Side-chain changes at a nanobody interface with a bacterial GIY-YIG domain-containing protein

The site on this bacterial GIY-YIG domain-containing protein posed a problem of mixed chemistry. Its helical part placed charged and polar groups beside aliphatic and aromatic ones, next to a short strand. A binder had to cover the nonpolar surface while leaving the polar groups either paired or open to water.

Target sequence: MAHVVYILQCADKTLYVGCTSNLERRIFQHNHAKAGAHYTKIRRPVVLKHSETFRTFKKARAREAEIKRWSRKKKLKLIDQHAYRKS

Starting nanobody (VHH), numbered sequentially along the chain: EVQLLESGGGEVQPGGSLRLSCAASGFTVSSYWMSWYRQAPGKQREWVSVITSSGEIAYAESVKGRFTISRDNAKNTLYLQMSSLRAEDTAVYYCAKLGSPLRLGSGYVPEYWGQGTLVTVKP

A model of the two together, with the target as the first chain:
Amino acid sequence: MAHVVYILQCADKTLYVGCTSNLERRIFQHNHAKAGAHYTKIRRPVVLKHSETFRTFKKARAREAEIKRWSRKKKLKLIDQHAYRKS
Amino acid sequence: EVQLLESGGGEVQPGGSLRLSCAASGFTVSSYWMSWYRQAPGKQREWVSVITSSGEIAYAESVKGRFTISRDNAKNTLYLQMSSLRAEDTAVYYCAKLGSPLRLGSGYVPEYWGQGTLVTVKP
């Protein structure tokens, strides 16, 4: 089972960092579910900007915690590195 | 070529029912997130419902409990079953194919639209 650490950009341009075993379903929950995360629920729609896959939950949770501690600028730098390479 | 062709609109009495169809070609409906939108005269186009590739479904609060989205994979067709129709449901209804939610930066916004089908709920 893969574990995914992800960064969403919300409608107000703020960033949300999370971890999930099913990224597609989690994006659905953030945008549509009543019981979704409060932060993203009030800032819909949200868009995937970055993801990283891990084999273990422990490694994914550690990476999530690391990215959550980063400044907005550092999170954006990570996002831009991936967007640049893929464009 | 992606095409979306809506049908099934018409006039109906309050409390009545209609089933809208969206025949898709150029892609497989079950492989994408599919959505219904509507646009009432003088208003912005608004989201009504979505069904994901895995079958997760959501509705706008204004239609919840009255509308049902579904698909028939063999016919490559999306449906919207509308019941308990009200005057405020009068609108042109649009089928939409969404971009992949897993593609970075693009989100799951409509990529392709149908031409729409008019639903009129009589006073």

All structures were predicted, and every statement about binding rests on computed assessments of their interfaces, not on measurement. In the starting model, binder W33 and S53 hydrogen-bonded to target E24, while CDR2 and framework W47 covered target F28 and H32. In CDR3, G105 formed a backbone hydrogen bond with target L48, and Y108 bonded to target N31 and H32. Each round altered the best design so far, called the reference, and was compared with it.

In round 1, with L104P, the modelled complex seemed about as tightly bound as before. The CDR3 leucine had lain against target L48, K49 and H50, whereas proline met K49 and H82. The loop apparently tolerated a more constrained backbone here, but the change was not kept.

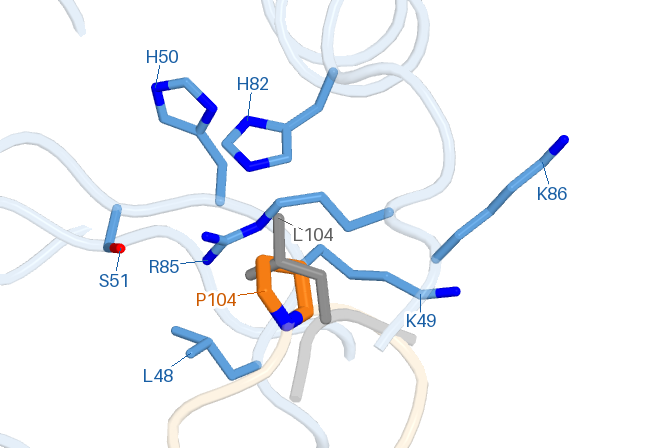
L104P near target L48, K49, H50 and H82, with the old side chain gray, the new one orange and target residues blue. Only one of the repeated predictions is pictured each time, with dashes for its possible hydrogen bonds; a bond that most other predictions lack is treated as absent in the text.

The E56S/L102E variant of round 2 was predicted to associate less readily than the reference and was dropped. Binder E56 had contacted target F28, and L102 had covered target L23 and E24; the variant could not be placed reliably. A new carboxylate beside E24 could have been repelled, although neither change was tested alone.

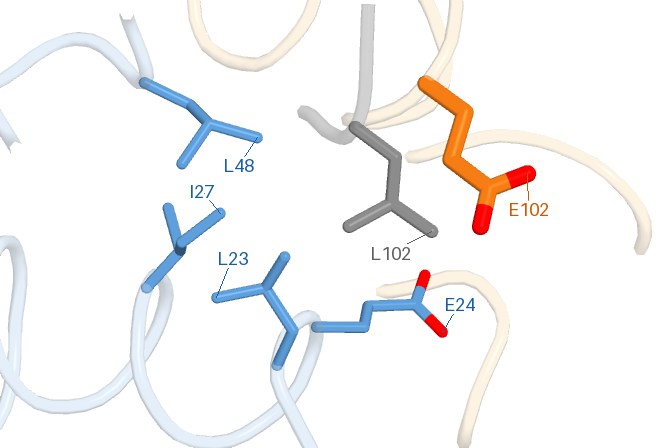
L102E laid onto the earlier design's pose, beside target L23, E24, I27 and L48.

For W33L in round 3, predicted affinity rose, and the variant became the reference. The CDR1 tryptophan had bonded to target E24 and rested against E24 and F28, whereas leucine only grazed E24. Binder S53 also lost its bond to E24, and P101 its contact with target I27. Binder Y108, however, exchanged its hydrogen bond to target H32 for one to the F28 backbone. The smaller residue may have let the helix settle more favorably against Y108.

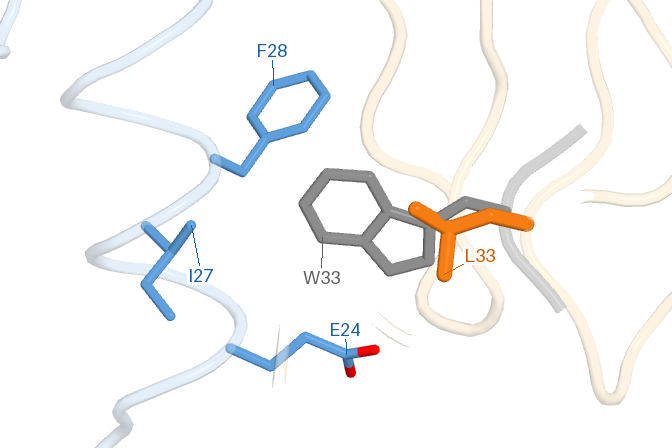
W33L beside target E24, I27 and F28.

With Y32N/L33W/L104V/S106G in round 4, the modelled complex seemed more loosely bound, and the reference stood. Binder W33 and S53 regained their bonds to target E24, but Y108 lost its bond to the target F28 backbone and its contact with I27. V104 reached only target K49, where leucine had also met L48, H50 and H82. Binder positions 32 and 106 made little or no contact in either form. Either set of losses could have contributed.

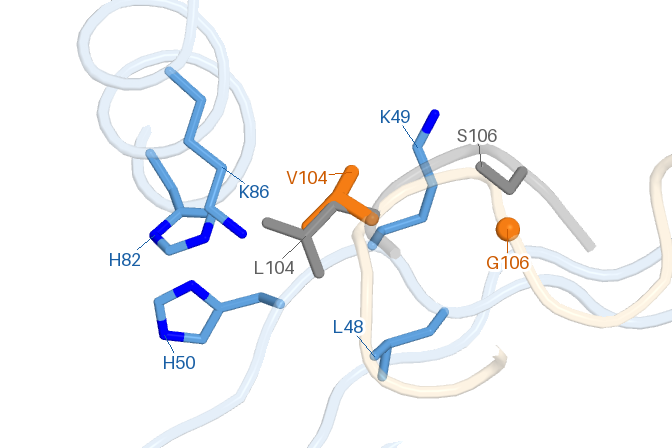
L104V and S106G near target L48, K49, H50 and H82.

In round 5, the S53T/S100N/L104V/S106G variant was predicted to associate far less readily and was discarded. It gave no dependable bound structure. Of the replaced residues, only L104 had made substantial contact, around the target strand, so shortening it may have mattered, as may the added flexibility of a glycine in CDR3.

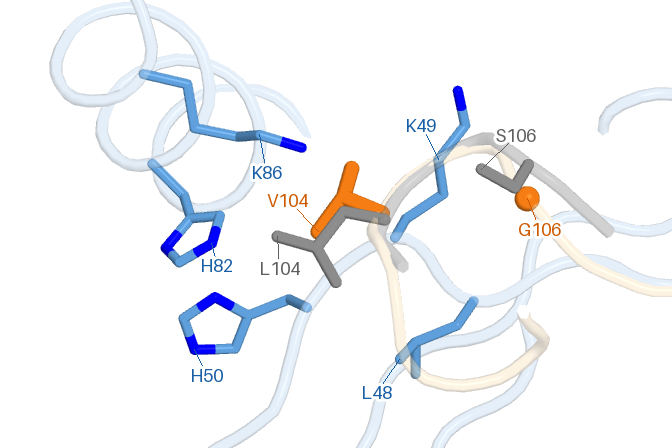
L104V and S106G with target L48, K49, H50, H82 and K86.

For S53L/I57T/L102V/Y108M in round 6, predicted affinity fell sharply, and the reference was retained. Binder Y108 had lain against target I27, N31 and H32 while bonding to the F28 backbone, and methionine offers neither its ring nor its hydroxyl. Binder L102 had covered target L23 and E24, while S53 and I57 were peripheral. The variant's placement was too uncertain to single out a cause.

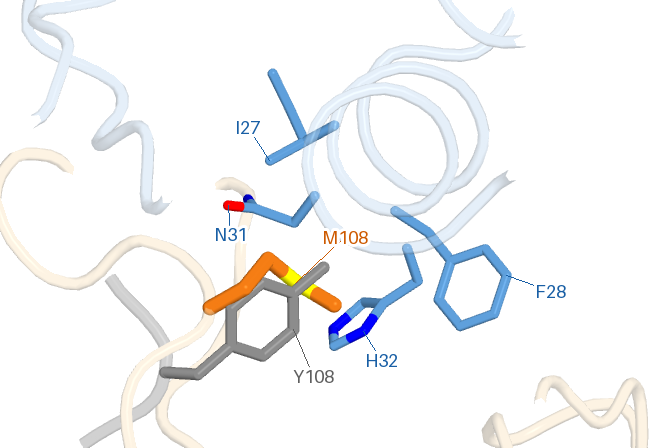
Y108M among target I27, F28, N31 and H32.

With E56L/G99L/S100N/L104P in round 7, the modelled complex seemed more tightly bound, and all four changes were carried forward. L56 contacted target R25 and F28 as glutamate had, P104 kept only target K49, and binder positions 99 and 100 still made no steady contact. Elsewhere, binder V50 and Y108 gained contact with F28 and S54 bonded to target E24, although Y108 left target I27. Leucine plausibly suited the F28 ring better than a carboxylate did, but its contribution was not isolated.

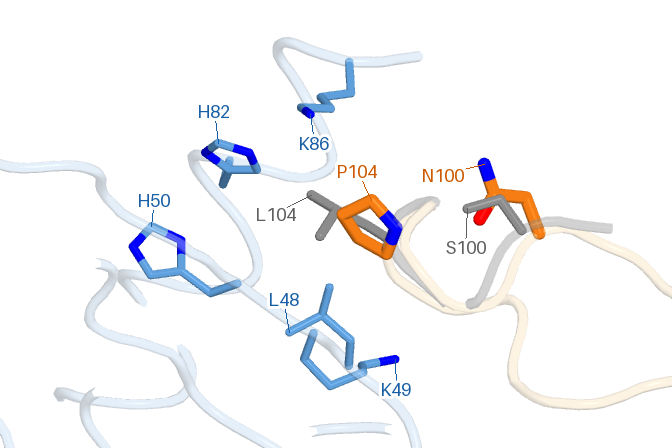
L104P and S100N with target L48, K49, H50 and H82.

The L33W/S53T variant of round 8 was predicted to associate less readily and was not kept. L33 had made no steady contact, whereas W33 bonded to target E24 and touched E24, I27 and F28. T53 bonded to E24 through both backbone and side chain, where serine had only brushed it. Yet binder V50 and Y108 lost their hold on F28, suggesting that extra bonds to E24 did not repay that loss.

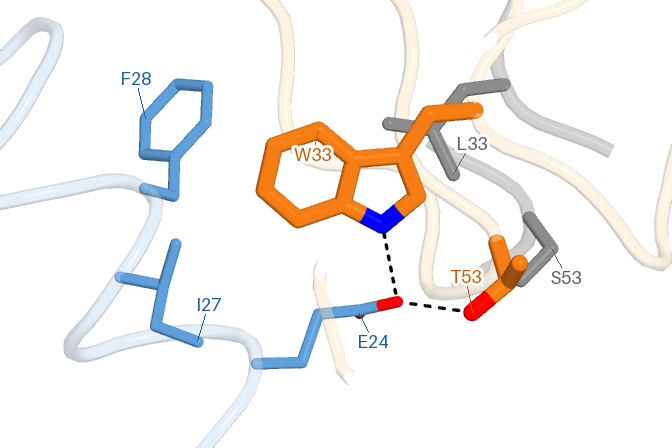
L33W and S53T beside target E24, I27 and F28.

For S106P in round 9, predicted affinity fell steeply, and the change was rejected. The serine had only skimmed target V47, and the variant had no reliable binding geometry, so contacts did not explain the result. Proline may have distorted the loop beside binder G105, whose backbone paired with target L48.

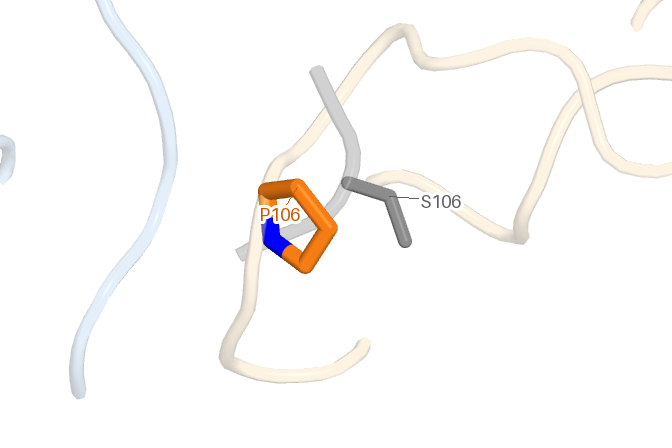
S106P, with no target residue close enough to be drawn.

With L33W alone in round 10, the modelled complex seemed far more loosely bound, so leucine stayed. Tryptophan again reached target E24, I27 and F28, and binder S53 and Y108 gained bonds to target E24 and H32, respectively. Binder V50 and Y108 again lost contact with F28, including the bond to its backbone. This single change tied the rearrangement to position 33, where the bulky indole probably kept other binder residues from F28.

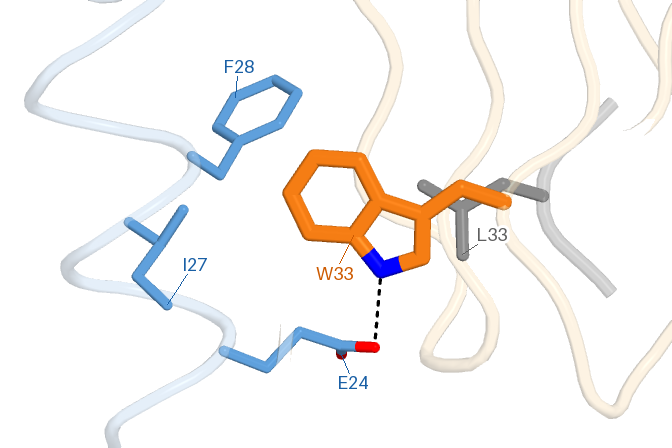
L33W with target E24, I27 and F28.

In round 11, the L56F/P104T/S106N/Y108F variant was predicted to associate much less readily and was set aside. No trustworthy bound arrangement emerged. Phenylalanine lacks the hydroxyl with which Y108 could bond to the target F28 backbone, a plausible cost, but the binder residues facing target R25, V47 and K49 had changed too.

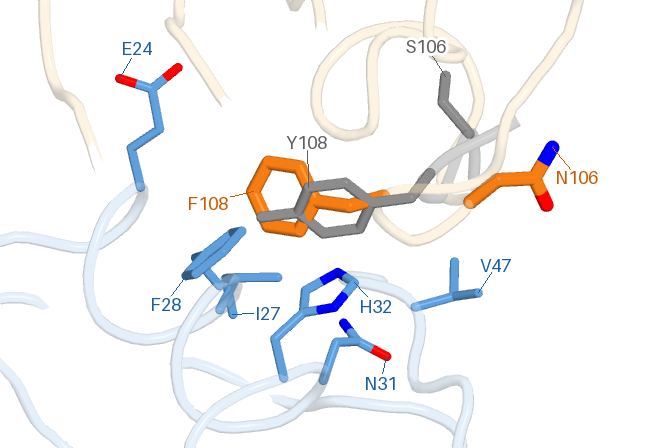
Y108F and S106N near target I27, F28, N31, H32 and V47.

For S54T/L56R/P101S/G105S in round 12, predicted affinity dropped greatly, leaving the reference unchanged. The variant could not be positioned with confidence. Arginine at binder position 56 would have brought positive charge near target R25, while the changes at S54 and G105 might have disturbed their hydrogen bonds to target E24 and L48. These effects could not be separated.

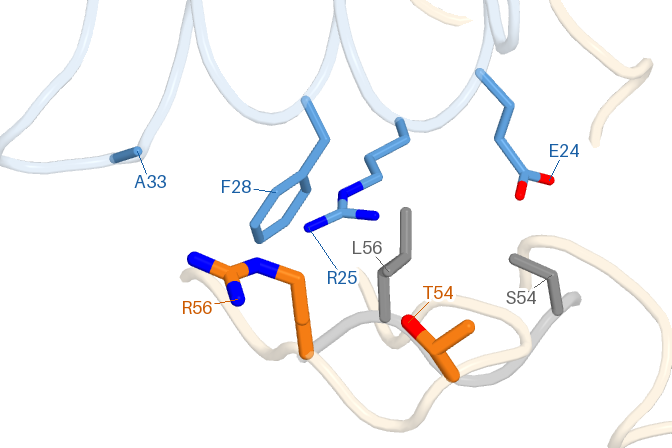
L56R and S54T near target E24, R25, F28 and A33.

With V50I/V109L in round 13, the modelled complex seemed more tightly bound, and this variant became the reference. I50 in CDR2 contacted target F28 and H32 as valine had, binder position 109 remained without steady contact, and Y108 regained target I27. The extra carbon of isoleucine may have filled space against the two rings, although an indirect effect of L109 was also possible.

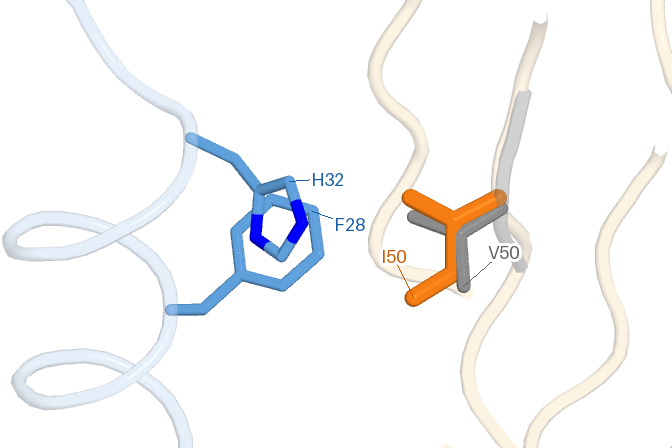
V50I beside target F28 and H32.

In round 14, the L33W variant of the new reference was predicted to associate far less readily and was dropped. Unlike leucine, tryptophan engaged target E24, I27 and F28. Binder I50 lost F28, and Y108 lost both I27 and its bond to the F28 backbone. The apparent competition for F28 thus persisted with isoleucine at position 50.

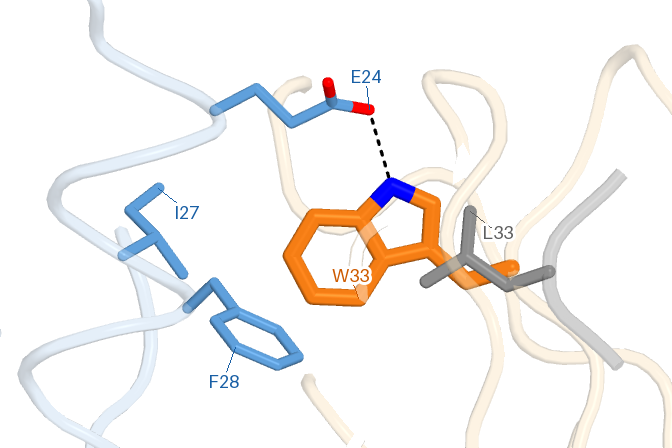
L33W next to target E24, I27 and F28.

For I50L/L102P/G107K/Y108D in round 15, predicted affinity fell sharply, and none of the changes was kept. Binder I50, L102 and Y108 had together covered the target's helical face from L23 to H32, while G107 had just reached V47. No reliable complex was obtained. Aspartate would have removed the aromatic surface at position 108, and proline could have reshaped CDR3.

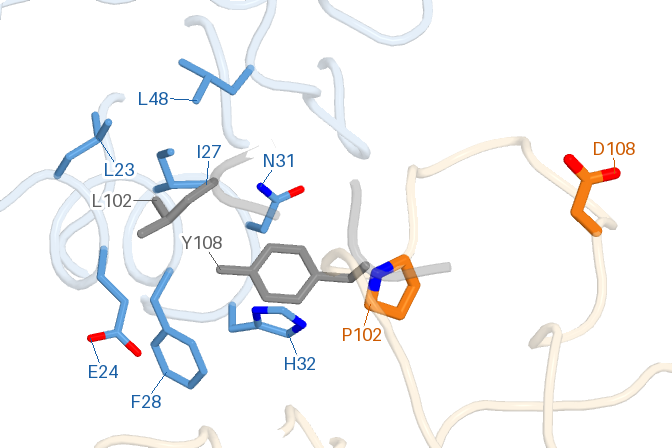
Y108D and L102P laid onto the earlier design's pose, near target L23, E24, I27, F28, N31 and H32.

With L33W/S53T in round 16, the modelled complex seemed far more loosely bound, and the reference stood. W33 and the backbones of binder T53 and S54 gained bonds to target E24, but I50 and Y108 suffered the same losses as in round 14. Binder K64 also approached the like-charged target K34. S53T had appeared to soften the tryptophan penalty in round 8 relative to round 10, but here the penalty remained large.

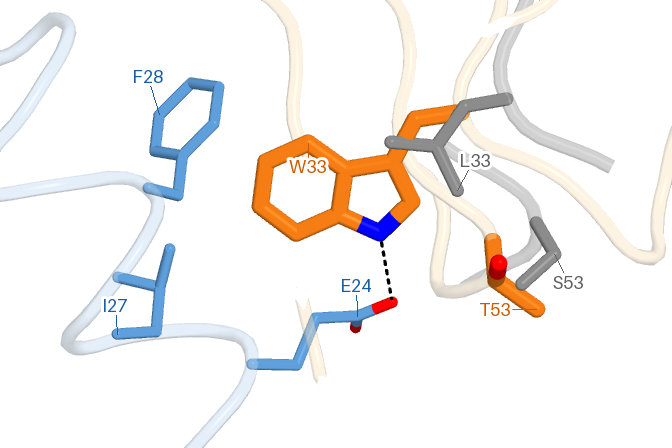
L33W and S53T with target E24, I27 and F28.

The best design was that of round 13, carrying W33L/V50I/E56L/G99L/S100N/L104P/V109L. It was predicted to bind far better than the starting nanobody, and its interface was modelled with moderate confidence.

Final sequence: EVQLLESGGGEVQPGGSLRLSCAASGFTVSSYLMSWYRQAPGKQREWVSIITSSGLIAYAESVKGRFTISRDNAKNTLYLQMSSLRAEDTAVYYCAKLLNPLRPGSGYLPEYWGQGTLVTVKP

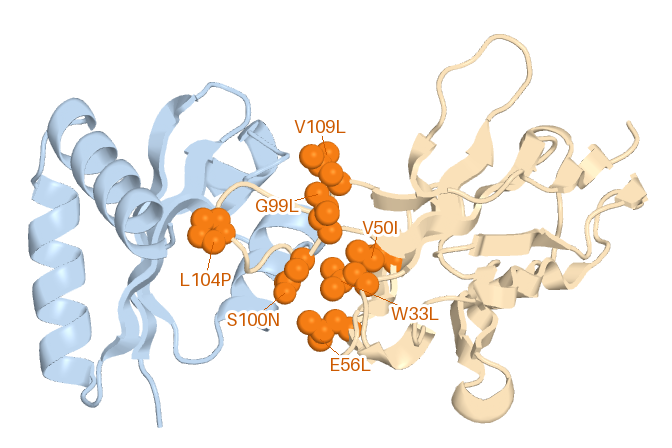
The whole final complex, with the target pale blue, the binder pale orange and side chains that differ from the start as orange spheres.

Overall, the predictions favored a binder that enclosed target F28 and H32 with largely nonpolar side chains, supplied by W47, I50, T52, L56 and A58. They favored tyrosine at binder position 108, lying against target I27, F28, N31 and H32 and bonding to the F28 backbone. Every variant lacking it fared far worse, though each carried other changes. Around this core, the small hydroxyl residues T52 and S54 paired with target E24, aliphatic L102 covered target L23 and E24, and G105 bonded to the backbone of target L48. Binder position 104 accepted leucine or proline against target K49.

The predictions most clearly disfavored proline at binder position 106 and tryptophan in place of leucine at 33. Less directly, they argued against placing like charges near target E24 or R25. Added hydrogen bonds to E24 did not improve predicted binding when they came at the expense of the binder's fit around F28.